The target is a VOC domain-containing protein, and the binder is an antibody Fv, the paired variable domains of a heavy and a light chain. The site is a patch of strands and their adjoining loops. Every structure and outcome here is computed rather than measured, so real binding may differ.

Target sequence: MFDHLGFGVTNLAESKAFFLNALRPLGVSVAMESPYGVGLGRGGKPSMWLHETTEVPARLHIAIAADTRAEVDAFYSAALAAGGRDNGAPGLRPHYHPNYYAAFVIGPDGHNIEAVCHKAAQDVLAGQPK

Starting design: VH: EVQLVESGGGLVQPGGSLRLSCAASGYTFTSGRMNWVRQAPGKGLEWVGWISLATGKTTYAADFKRRFTFSLDTSKSTAYLQMNSLRAEDTAVYYCAKIAFFLSYSPEPSFVWGQGTLVTVSS VL: DIQMTQSPSSLSASVGDRVTITCSASQDVKLWLNWYQQKPGKAPKVLIYFASSLLSGVPSRFSGSGSGTDFTLTISSLQPEDFATYYCQQLLSDVSTFGQGTKVEIK

Predicted starting complex, target first:
């Protein structure tokens, strides 16, 4: 339903580095960039815009969809390695629904960044299509 | 409603210094970049550099990096351009221009130019 | 640095003419390009931002197109107040650059 999300950050280079590293396991890359802002997304389509400002929003909760539970695990490890703070290790959250598998990391400016998979766990073999 | 006013231009001898001011009214410094742009008499626009209004980080065109310094006084909503070791070729009208492409409260970017201040470097 | 080259350097035109000005970048600048109008003794004024977006309050006879390295400013029907010098500026790089300008004069 969202075409894109845009918000201000206190340090554009720091936030870019965090989101790019944390979200790369989910297929996210830089779609557009200049000194005035960075557009992140999948397939070269900017879906999340960051710009530098002293007037940042109140703490946000942003959840990114993952296709597999392994992607949620990879997001968590990558986000912590990128300097994020633990806010909920990968695991089921059955109070949302039975297959809600998610991880949470606090990113720059205190935002709660989540990756969530709604699918059941699947066996994956290297090079085998599903 | 938002205005930028440059001041501090004038006549100066080669080797001299000047500090230009760019005073903002109608808003506070929060986002975007304050650009400095000059125009020598009868010539085109030349980008001098910018300073981030959010962080104070600076970037200069190569020709100015050694002699020109940008700064901000956020309490006065004022940007400064310190020019040192001035030469005759630095004679120009100097503009400040606020450029911000992303605003939380507006559907459009913000582009605000001052009127310019003349710097003349002559013996 | 990314060099911006405008063409033509000057042109003469009559009221009502369609005027086209081009700007070529030495490197890909995506859509990070502004167009400016400047009249003698005045500060530059933004017409077009992000290559093709018309700034509010700018007459609809102005339009911008292009991406990457080649950009065009078009005035569909020139008016007396449009006689001015026009500049492009790339804003992709940390070091921003202007084109050399295109002077539009009355014929």
């Amino acid at each position: 339903m969202f075409d894109h999300l845009g918000f201000g950050v206190t340090n554009l280079a720091e936030s870019k580095a965090f989101f790019l590293n944390a979200l790369r396991p989910l297929g996210v890359s830089v779609a557009m960039e200049s000194p005035y802002g960075v557009g992140l997304g999948r397939g070269g389509k900017p879906s999340m815009w960051l710009h530098e400002t002293t007037e940042v929003p109140a703490r946000l909760h942003i959840a990114i969809a993952a296709d597999t539970r392994a992607e949620v695990d990879a997001f968590y490890s990558a986000a912590l390695a990128a300097g994020g703070r633990d806010n909920g290790a990968p695991g089921l959250r059955p109070h949302y629904h039975p297959n809600y598998y998610a991880a949470f990391v606090i990113g720059p400016d205190g935002h709660n960044i989540e990756a969530v998979c709604h699918k059941a766990a699947q066996d994956v073999l290297a090079g085998q299509p599903k | 409603e938002v205005q930028l006013v440059e001041s501090g231009g004038g006549l100066v001898q080669p080797g001299g210094s000047l500090r230009l001011s760019c005073a903002a009214s109608g808003y506070t410094f929060t986002s975007g970049r304050m650009n400095w742009v000059r125009q020598a008499p009868g010539k085109g626009l030349e980008w001098v550099g910018w300073i981030s209004l959010a962080t104070g980080k600076t970037t200069y065109a190569a020709d100015f990096k050694r002699r020109f310094t940008f700064s901000l006084d956020t309490s006065k909503s004022t940007a400064y351009l310190q020019m040192n070791s001035l030469r005759a070729e630095d004679t120009a009208v100097y503009y400040c221009a606020k450029i911000a492409f992303f605003l939380s409260y507006s559907p459009e970017p913000s582009f605000v130019w001052g009127q310019g201040t003349l710097v003349t470097v002559s013996s | 640095d990314i060099q911006m080259t405008q063409s033509p350097s000057s042109l003469s035109a009559s009221v009502g003419d369609r005027v086209t000005i081009t700007c070529s970048a030495s490197q890909d600048v995506k859509l990070w390009l502004n167009w400016y109008q400047q009249k003698p003794g005045k500060a530059p004024k933004v017409l077009i931002y992000f290559a093709s977006s018309l700034l509010s309050g700018v007459p609809s006879r102005f339009s911008g197109s292009g991406s990457g390295t080649d950009f065009t400013l078009t005035i569909s029907s020139l008016q007396p107040e449009d006689f001015a010098t026009y500049y492009c500026q790339q804003l992709l790089s940390d070091v921003s650059t202007f084109g050399q300008g295109t002077k539009v004069e009355i014929k």

Numbering runs sequentially along each chain, not by an antibody scheme. Binder residues are marked heavy or light, and all others belong to the target. The site's strands supply M32, E33, S34, G37, W49, H51, E52 and T53, while its loops supply T10, P35, Y36, T54 and E55. Each mutant is built from and compared with the working design, the best one so far.

What does heavy I99->V do to the bound state? The isoleucine rests against target Y36. The bound state is predicted to be destabilised, and the swap is dropped. The mutant cannot be placed reliably on the target, though valine's shorter reach may matter in these particular surroundings.

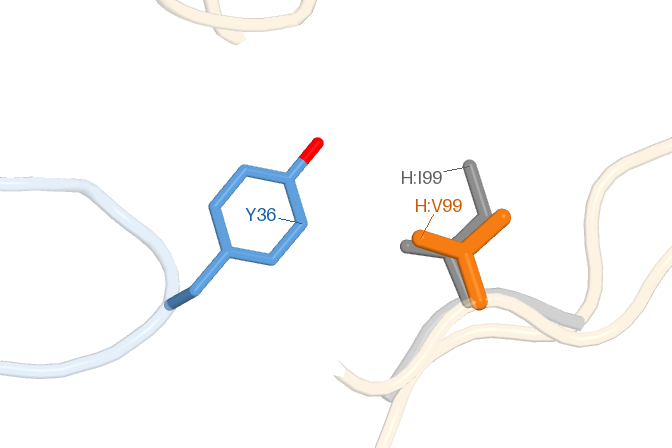
Heavy I99->V beside target Y36, with the old side chain in gray, the new one in orange and the target in blue. Here and below, any dashes link polar atoms that lie close in one sampled model; a bond that most other predictions lack is treated as absent in the text.

Would heavy T30->S/heavy I99->V/light W32->F strengthen the binder's grip? Heavy T30 hydrogen-bonds through its backbone to target T53 and T54 and leans on E55. Heavy I99 touches Y36, and light W32 covers S34 and Y36. No, the predicted grip weakens, and the starting design stays. No trustworthy pose emerges, and since the valine already hurts alone, the other swaps cannot be judged.

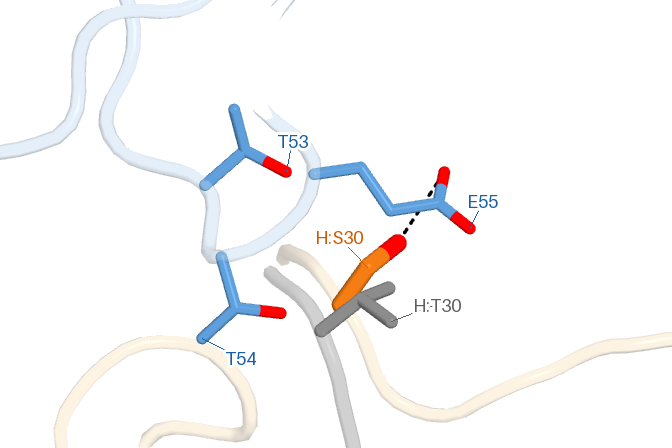
Heavy T30->S with target T53, T54 and E55.

Does heavy G32->I affect binding? The glycine only grazes target E52. It seems to: predicted binding weakens, so the glycine stays. The new contacts are uncertain, but a branched side chain where there was none could crowd or reshape the first heavy-chain loop.

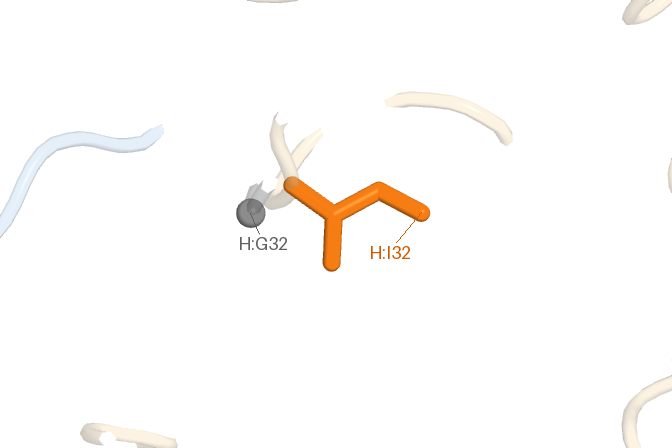
Heavy G32->I, with no target residue near enough to draw.

Does heavy R33->L strengthen or weaken the complex? The arginine lies against target P35 and Y36 and hydrogen-bonds to the P35 backbone. The swap strengthens the modelled complex, and this mutant becomes the working design. Leucine still touches both residues but gives up the hydrogen bond, while heavy W50 loses contact with Y36 and light L92 eases off S34. A compact hydrocarbon may suit the proline and tyrosine rings better than a long, charged side chain that is costly to bury.

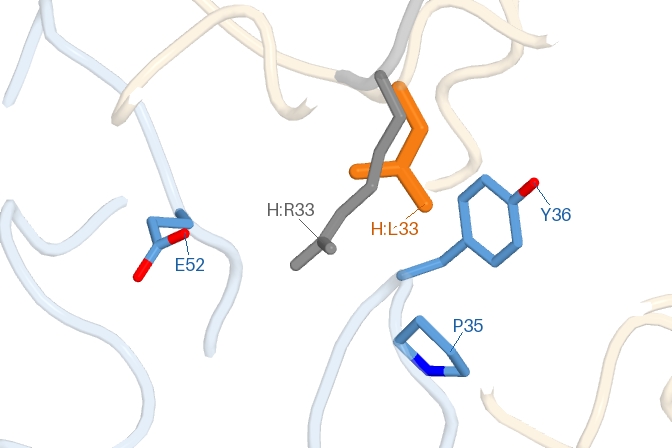
Heavy R33->L with target P35, Y36 and E52.

If heavy T30->N/heavy N35->D/light L91->F were the only difference, would binding stay the same? Heavy T30 holds the target's T53 to E55 stretch, heavy N35 hydrogen-bonds to Y36, and light L91 sits against that same tyrosine. No, it is expected to decrease, and the mutant is set aside. Yet hydrogen bonds are added, from heavy N30 to T54, the light F91 backbone to S34, and the heavy G32 backbone to E52. Heavy D35 keeps the bond to Y36. Burying its charge, or losing the E55 contact at heavy 30, might outweigh these gains.

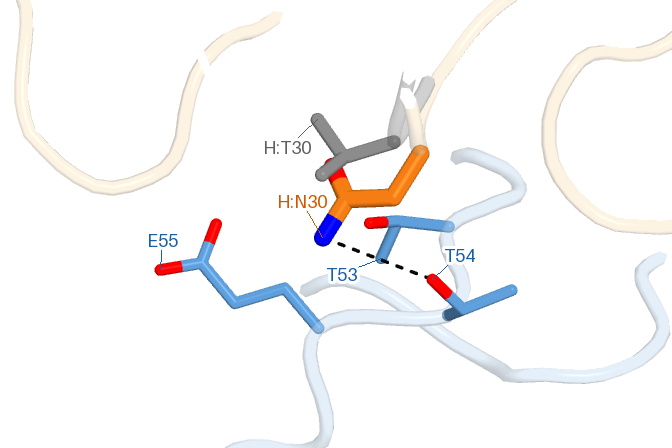
Heavy T30->N with target T53, T54 and E55.

How does the bound state respond to heavy F29->Y/heavy F101->G/light F50->Y? Heavy F29 brushes target T54, heavy F101 presses on Y36, and light F50 meets M32. The computed bound state is strongly destabilised, so nothing carries forward. There is no dependable pose to inspect. Glycine is a plausible culprit, since it removes a ring beside Y36 and loosens the loop, but it is not tested alone.

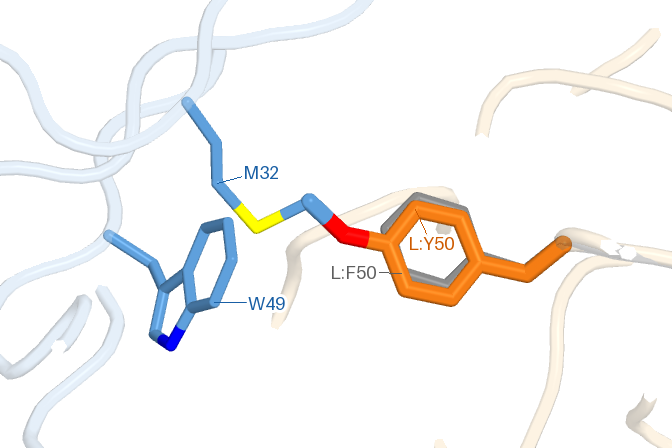
Light F50->Y with target M32 and W49.

Would heavy A100->V/light V95->K/light S96->G tighten the grip? None of the original residues has a steady contact with the target. No, predicted binding stays roughly where it was, and the working design is unchanged. The replacements make no lasting contact either, which probably explains the tolerance.

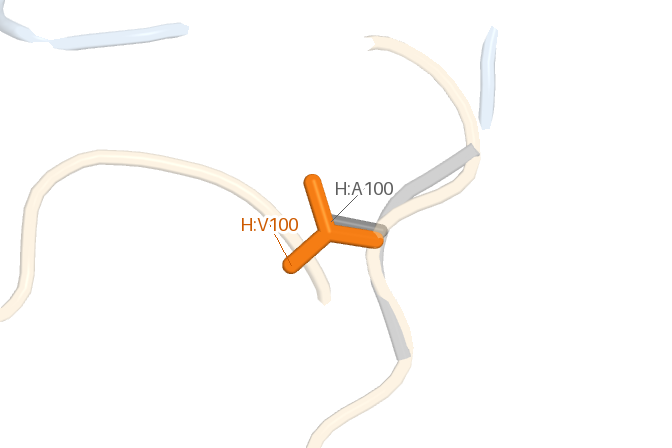
Heavy A100->V, with no target residue near enough to draw.

Does heavy T30->S/heavy L33->Y/light W32->F make a difference to binding? Heavy T30 lies along target T53 to E55, heavy L33 touches P35 and Y36, and light W32 now spans E33, S34 and Y36. It seems to: predicted binding weakens sharply, and the swaps are discarded. Serine preserves the threonine's contacts, and tyrosine bonds to the P35 backbone as arginine did. Light F32 touches M32 and S34 but misses E33 and Y36, while light F50 loses M32. This suggests trouble with the aromatic swaps more than the serine.

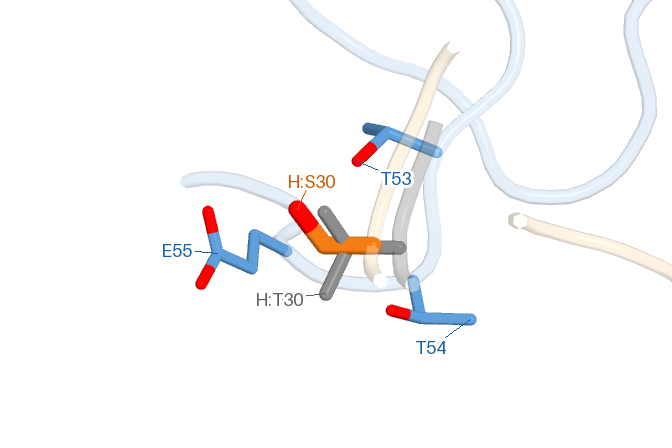
Heavy T30->S with target T53, T54 and E55.

Is the complex stronger or weaker with heavy A54->E? The alanine is tucked against target E52 and T53. It is predicted to be much weaker, so alanine stays. No clear binding arrangement results, but glutamate probably brings both excess bulk and a repelling negative charge next to E52.

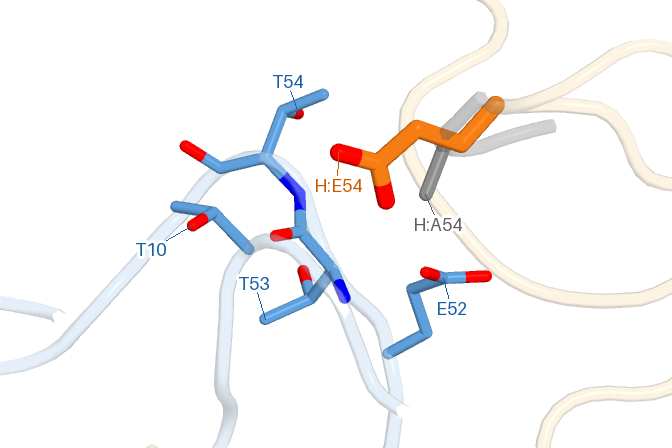
Heavy A54->E with target T10, E52, T53 and T54.

With only heavy I99->V/heavy Y105->D/light L92->S changed, would binding remain the same? Heavy I99 contacts target Y36, heavy Y105 skims E55, and light L92 just reaches E33, S34 and P35. No, it is predicted to increase, making this the working design. Valine still meets Y36, aspartate has no steady contact, and serine stays at the fringe. Light W32 gains a hydrogen bond to the E33 backbone and contact with target W49, perhaps because a smaller residue at light 92 lets it settle. The valine that hurt alone is acceptable in this company, but no single swap can claim the gain.

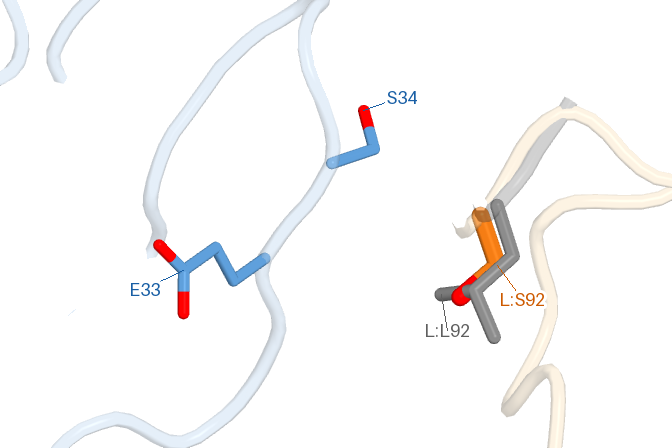
Light L92->S with target E33 and S34.

What impact does heavy V99->L have on the bound state? The valine sits against target Y36. The modelled bound state is essentially unaltered, and valine is retained. Leucine also touches Y36, and heavy S52 gains a hydrogen bond to E52 without evident benefit. Either aliphatic side chain seems adequate here.

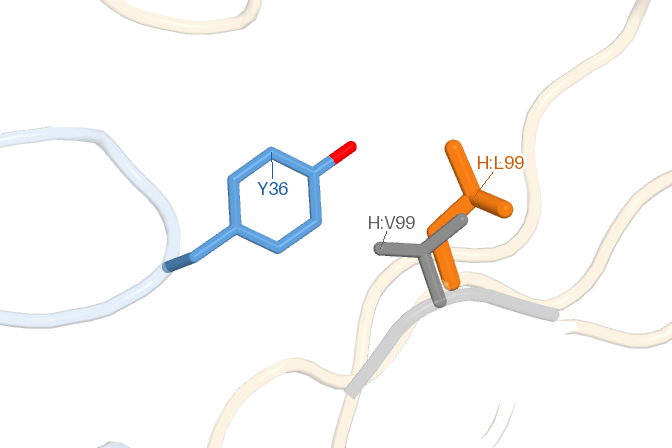
Heavy V99->L with target Y36.

Would heavy L33->F/heavy F102->Y/light S92->N give a firmer hold? Heavy L33 meets target P35 and Y36, heavy F102 nestles among Y36, G37, W49 and H51, and light S92 grazes E33 to P35. No, the predicted hold is far weaker, and the mutant is dropped. The new residues keep the same neighbours, but heavy N35 loses its bond to Y36 and light W32 leaves W49. The larger side chains may be nudging the interface out of register.

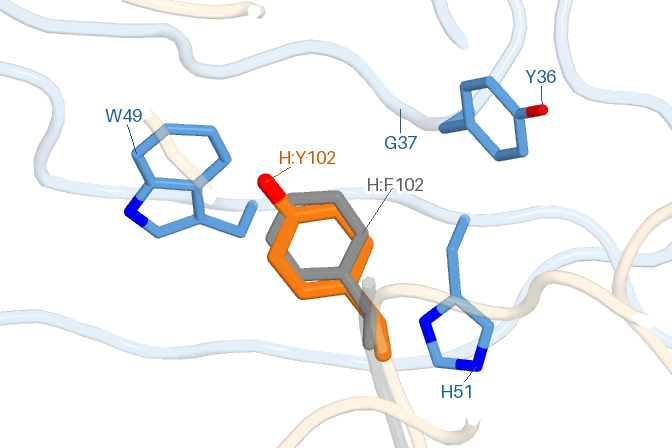
Heavy F102->Y with target Y36, G37, W49 and H51.

Is binding affected by heavy T30->I/heavy S31->F/heavy F102->I? Heavy T30 and heavy S31 line the target's T53 to E55 stretch, while heavy F102 fills the space by Y36, G37, W49 and H51. Apparently so: computed binding falls steeply, and the working design stands. Heavy I102 reaches only H51, heavy I30 loses the bond to T53, and heavy F31 still touches T53. Losing the broad ring at heavy 102 is a likely contributor, though the other swaps may share the cost.

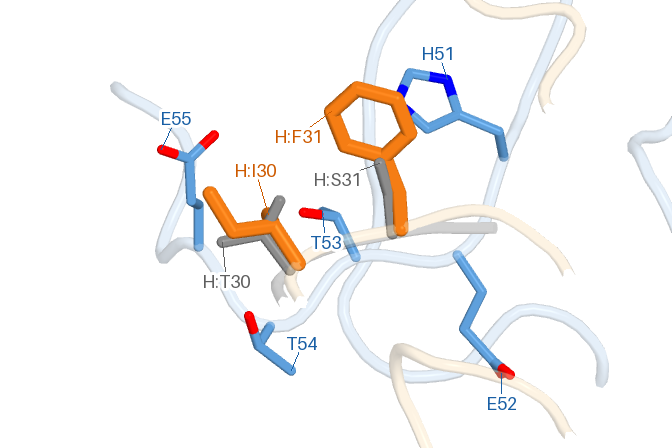
Heavy T30->I/heavy S31->F with target H51, E52, T53, T54 and E55.

Does heavy L33->I/light L91->Y/light S93->A strengthen or weaken the complex? Heavy L33 lies on target P35 and Y36, light L91 flanks Y36, and light S93 brushes P35. It greatly weakens the predicted complex and is not kept. Each replacement touches what its predecessor did, so the contacts do not explain the loss.

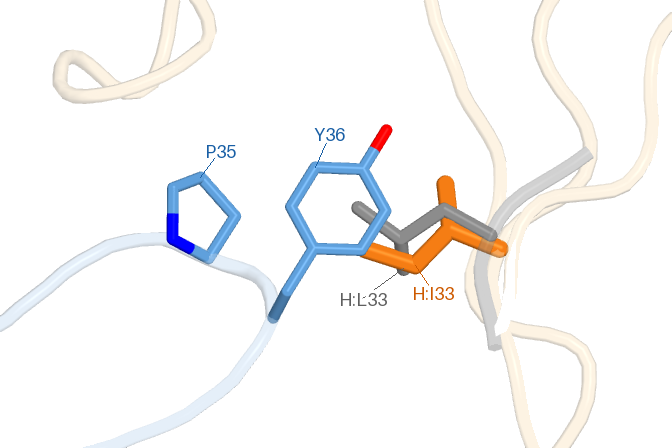
Heavy L33->I with target P35 and Y36.

Would binding hold steady if heavy N35->L/heavy F102->V/light S93->V were the only change? Heavy N35 hydrogen-bonds to target Y36, heavy F102 contacts Y36, G37, W49 and H51, and light S93 skims P35. No, it is expected to drop a long way, so the swaps are abandoned. The pose is unresolved, but leucine's side chain cannot hydrogen-bond and valine covers less than phenylalanine, either of which could leave Y36 poorly held.

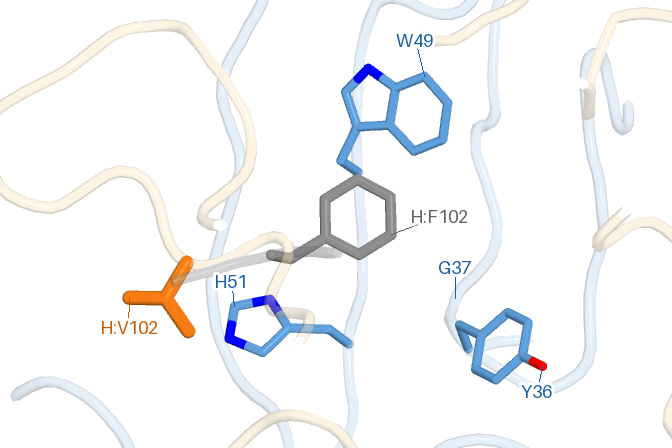
Heavy F102->V with target Y36, G37, W49 and H51.

How does heavy S104->P/light K30->S/light V95->K affect the bound state? Light K30 makes glancing contact with target A31, and the other two have no steady partner. The bound state is predicted to be stabilised, and this mutant becomes the working design. Serine grazes target M32, while proline and the new lysine make no lasting contact, so the contacts explain little. Proline might stiffen the loop carrying heavy F101 and heavy F102, but its effect is not isolated.

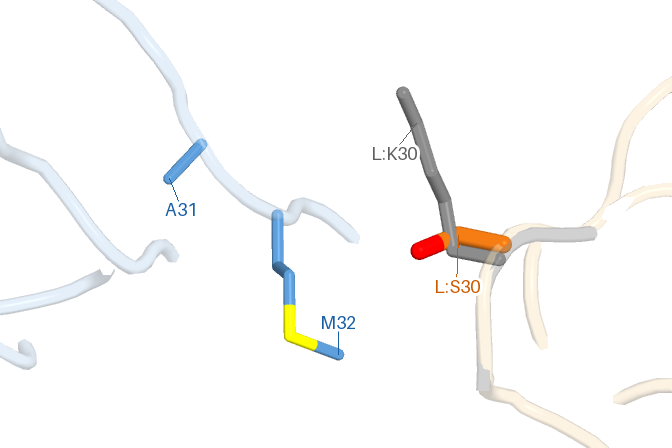
Light K30->S with target A31 and M32.

Would heavy F101->M/heavy F102->A/light S93->N improve the grip? Both phenylalanines press on target Y36, with heavy F102 also reaching G37, W49 and H51, while light S93 lightly meets P35. No, the predicted grip is much weaker, and the swaps are left behind. The mutant has no convincing placement, but removing both rings plausibly strips away much of the packing around Y36.

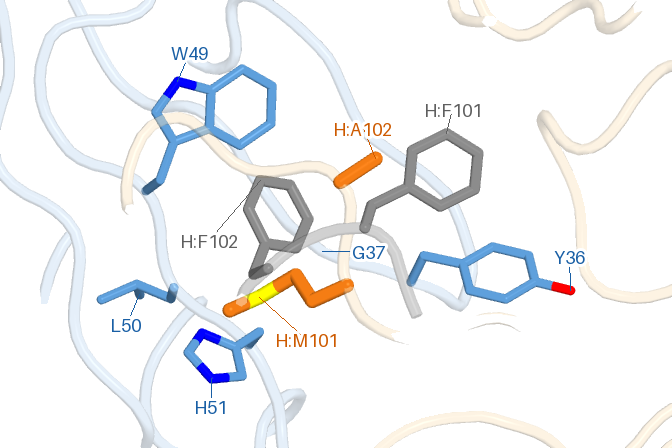
Heavy F101->M/heavy F102->A laid onto the earlier design's pose, with target Y36, G37, W49, L50 and H51.

The best design overall carries heavy R33->L/heavy I99->V/heavy S104->P/heavy Y105->D and light K30->S/light L92->S/light V95->K. It is predicted to bind far better than the starting design, with moderate confidence in the modelled interface.

Final design: VH: EVQLVESGGGLVQPGGSLRLSCAASGYTFTSGLMNWVRQAPGKGLEWVGWISLATGKTTYAADFKRRFTFSLDTSKSTAYLQMNSLRAEDTAVYYCAKVAFFLPDSPEPSFVWGQGTLVTVSS VL: DIQMTQSPSSLSASVGDRVTITCSASQDVSLWLNWYQQKPGKAPKVLIYFASSLLSGVPSRFSGSGSGTDFTLTISSLQPEDFATYYCQQLSSDKSTFGQGTKVEIK

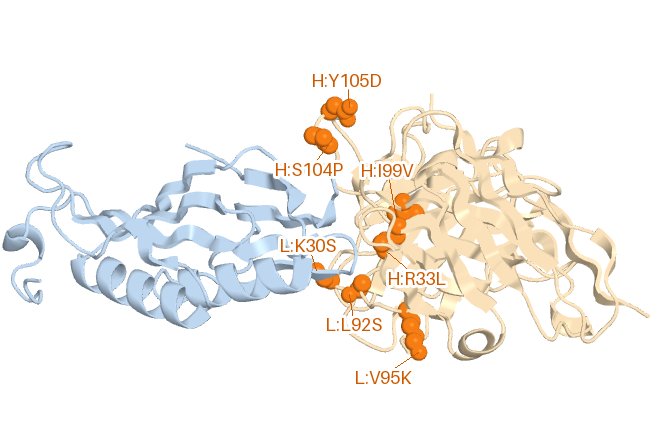
The whole final complex, with the target in pale blue, the binder in pale orange and side chains that differ from the start as orange spheres.

Against this target, the predictions favor a mostly hydrophobic collar around Y36, built from heavy L33, heavy V99, heavy F101, heavy F102, light W32 and light L91, with neutral heavy N35 supplying a hydrogen bond. Leucine over arginine at heavy 33 is the only gain traced to a single swap. Heavy 99 takes an aliphatic residue whose best size seems to depend on its surroundings. Heavy 102 appears to want phenylalanine against target G37, W49 and H51, since every mutant replacing it fares far worse, although always alongside other swaps.

On either side, the predictions favor tryptophan at light 32 spanning target M32 to S34, light L31 and light F50 against M32, the heavy T30 backbone bonded to T53 and T54, and small residues at heavy 32 and heavy 54. They argue against an acidic side chain beside target E52 and, less directly, against removing the collar's rings or adding new ones at heavy 33 and light 91. Extra hydrogen bonds do not guarantee better predicted binding, and the positions most open to change seem to be those at or beyond the edge of the interface.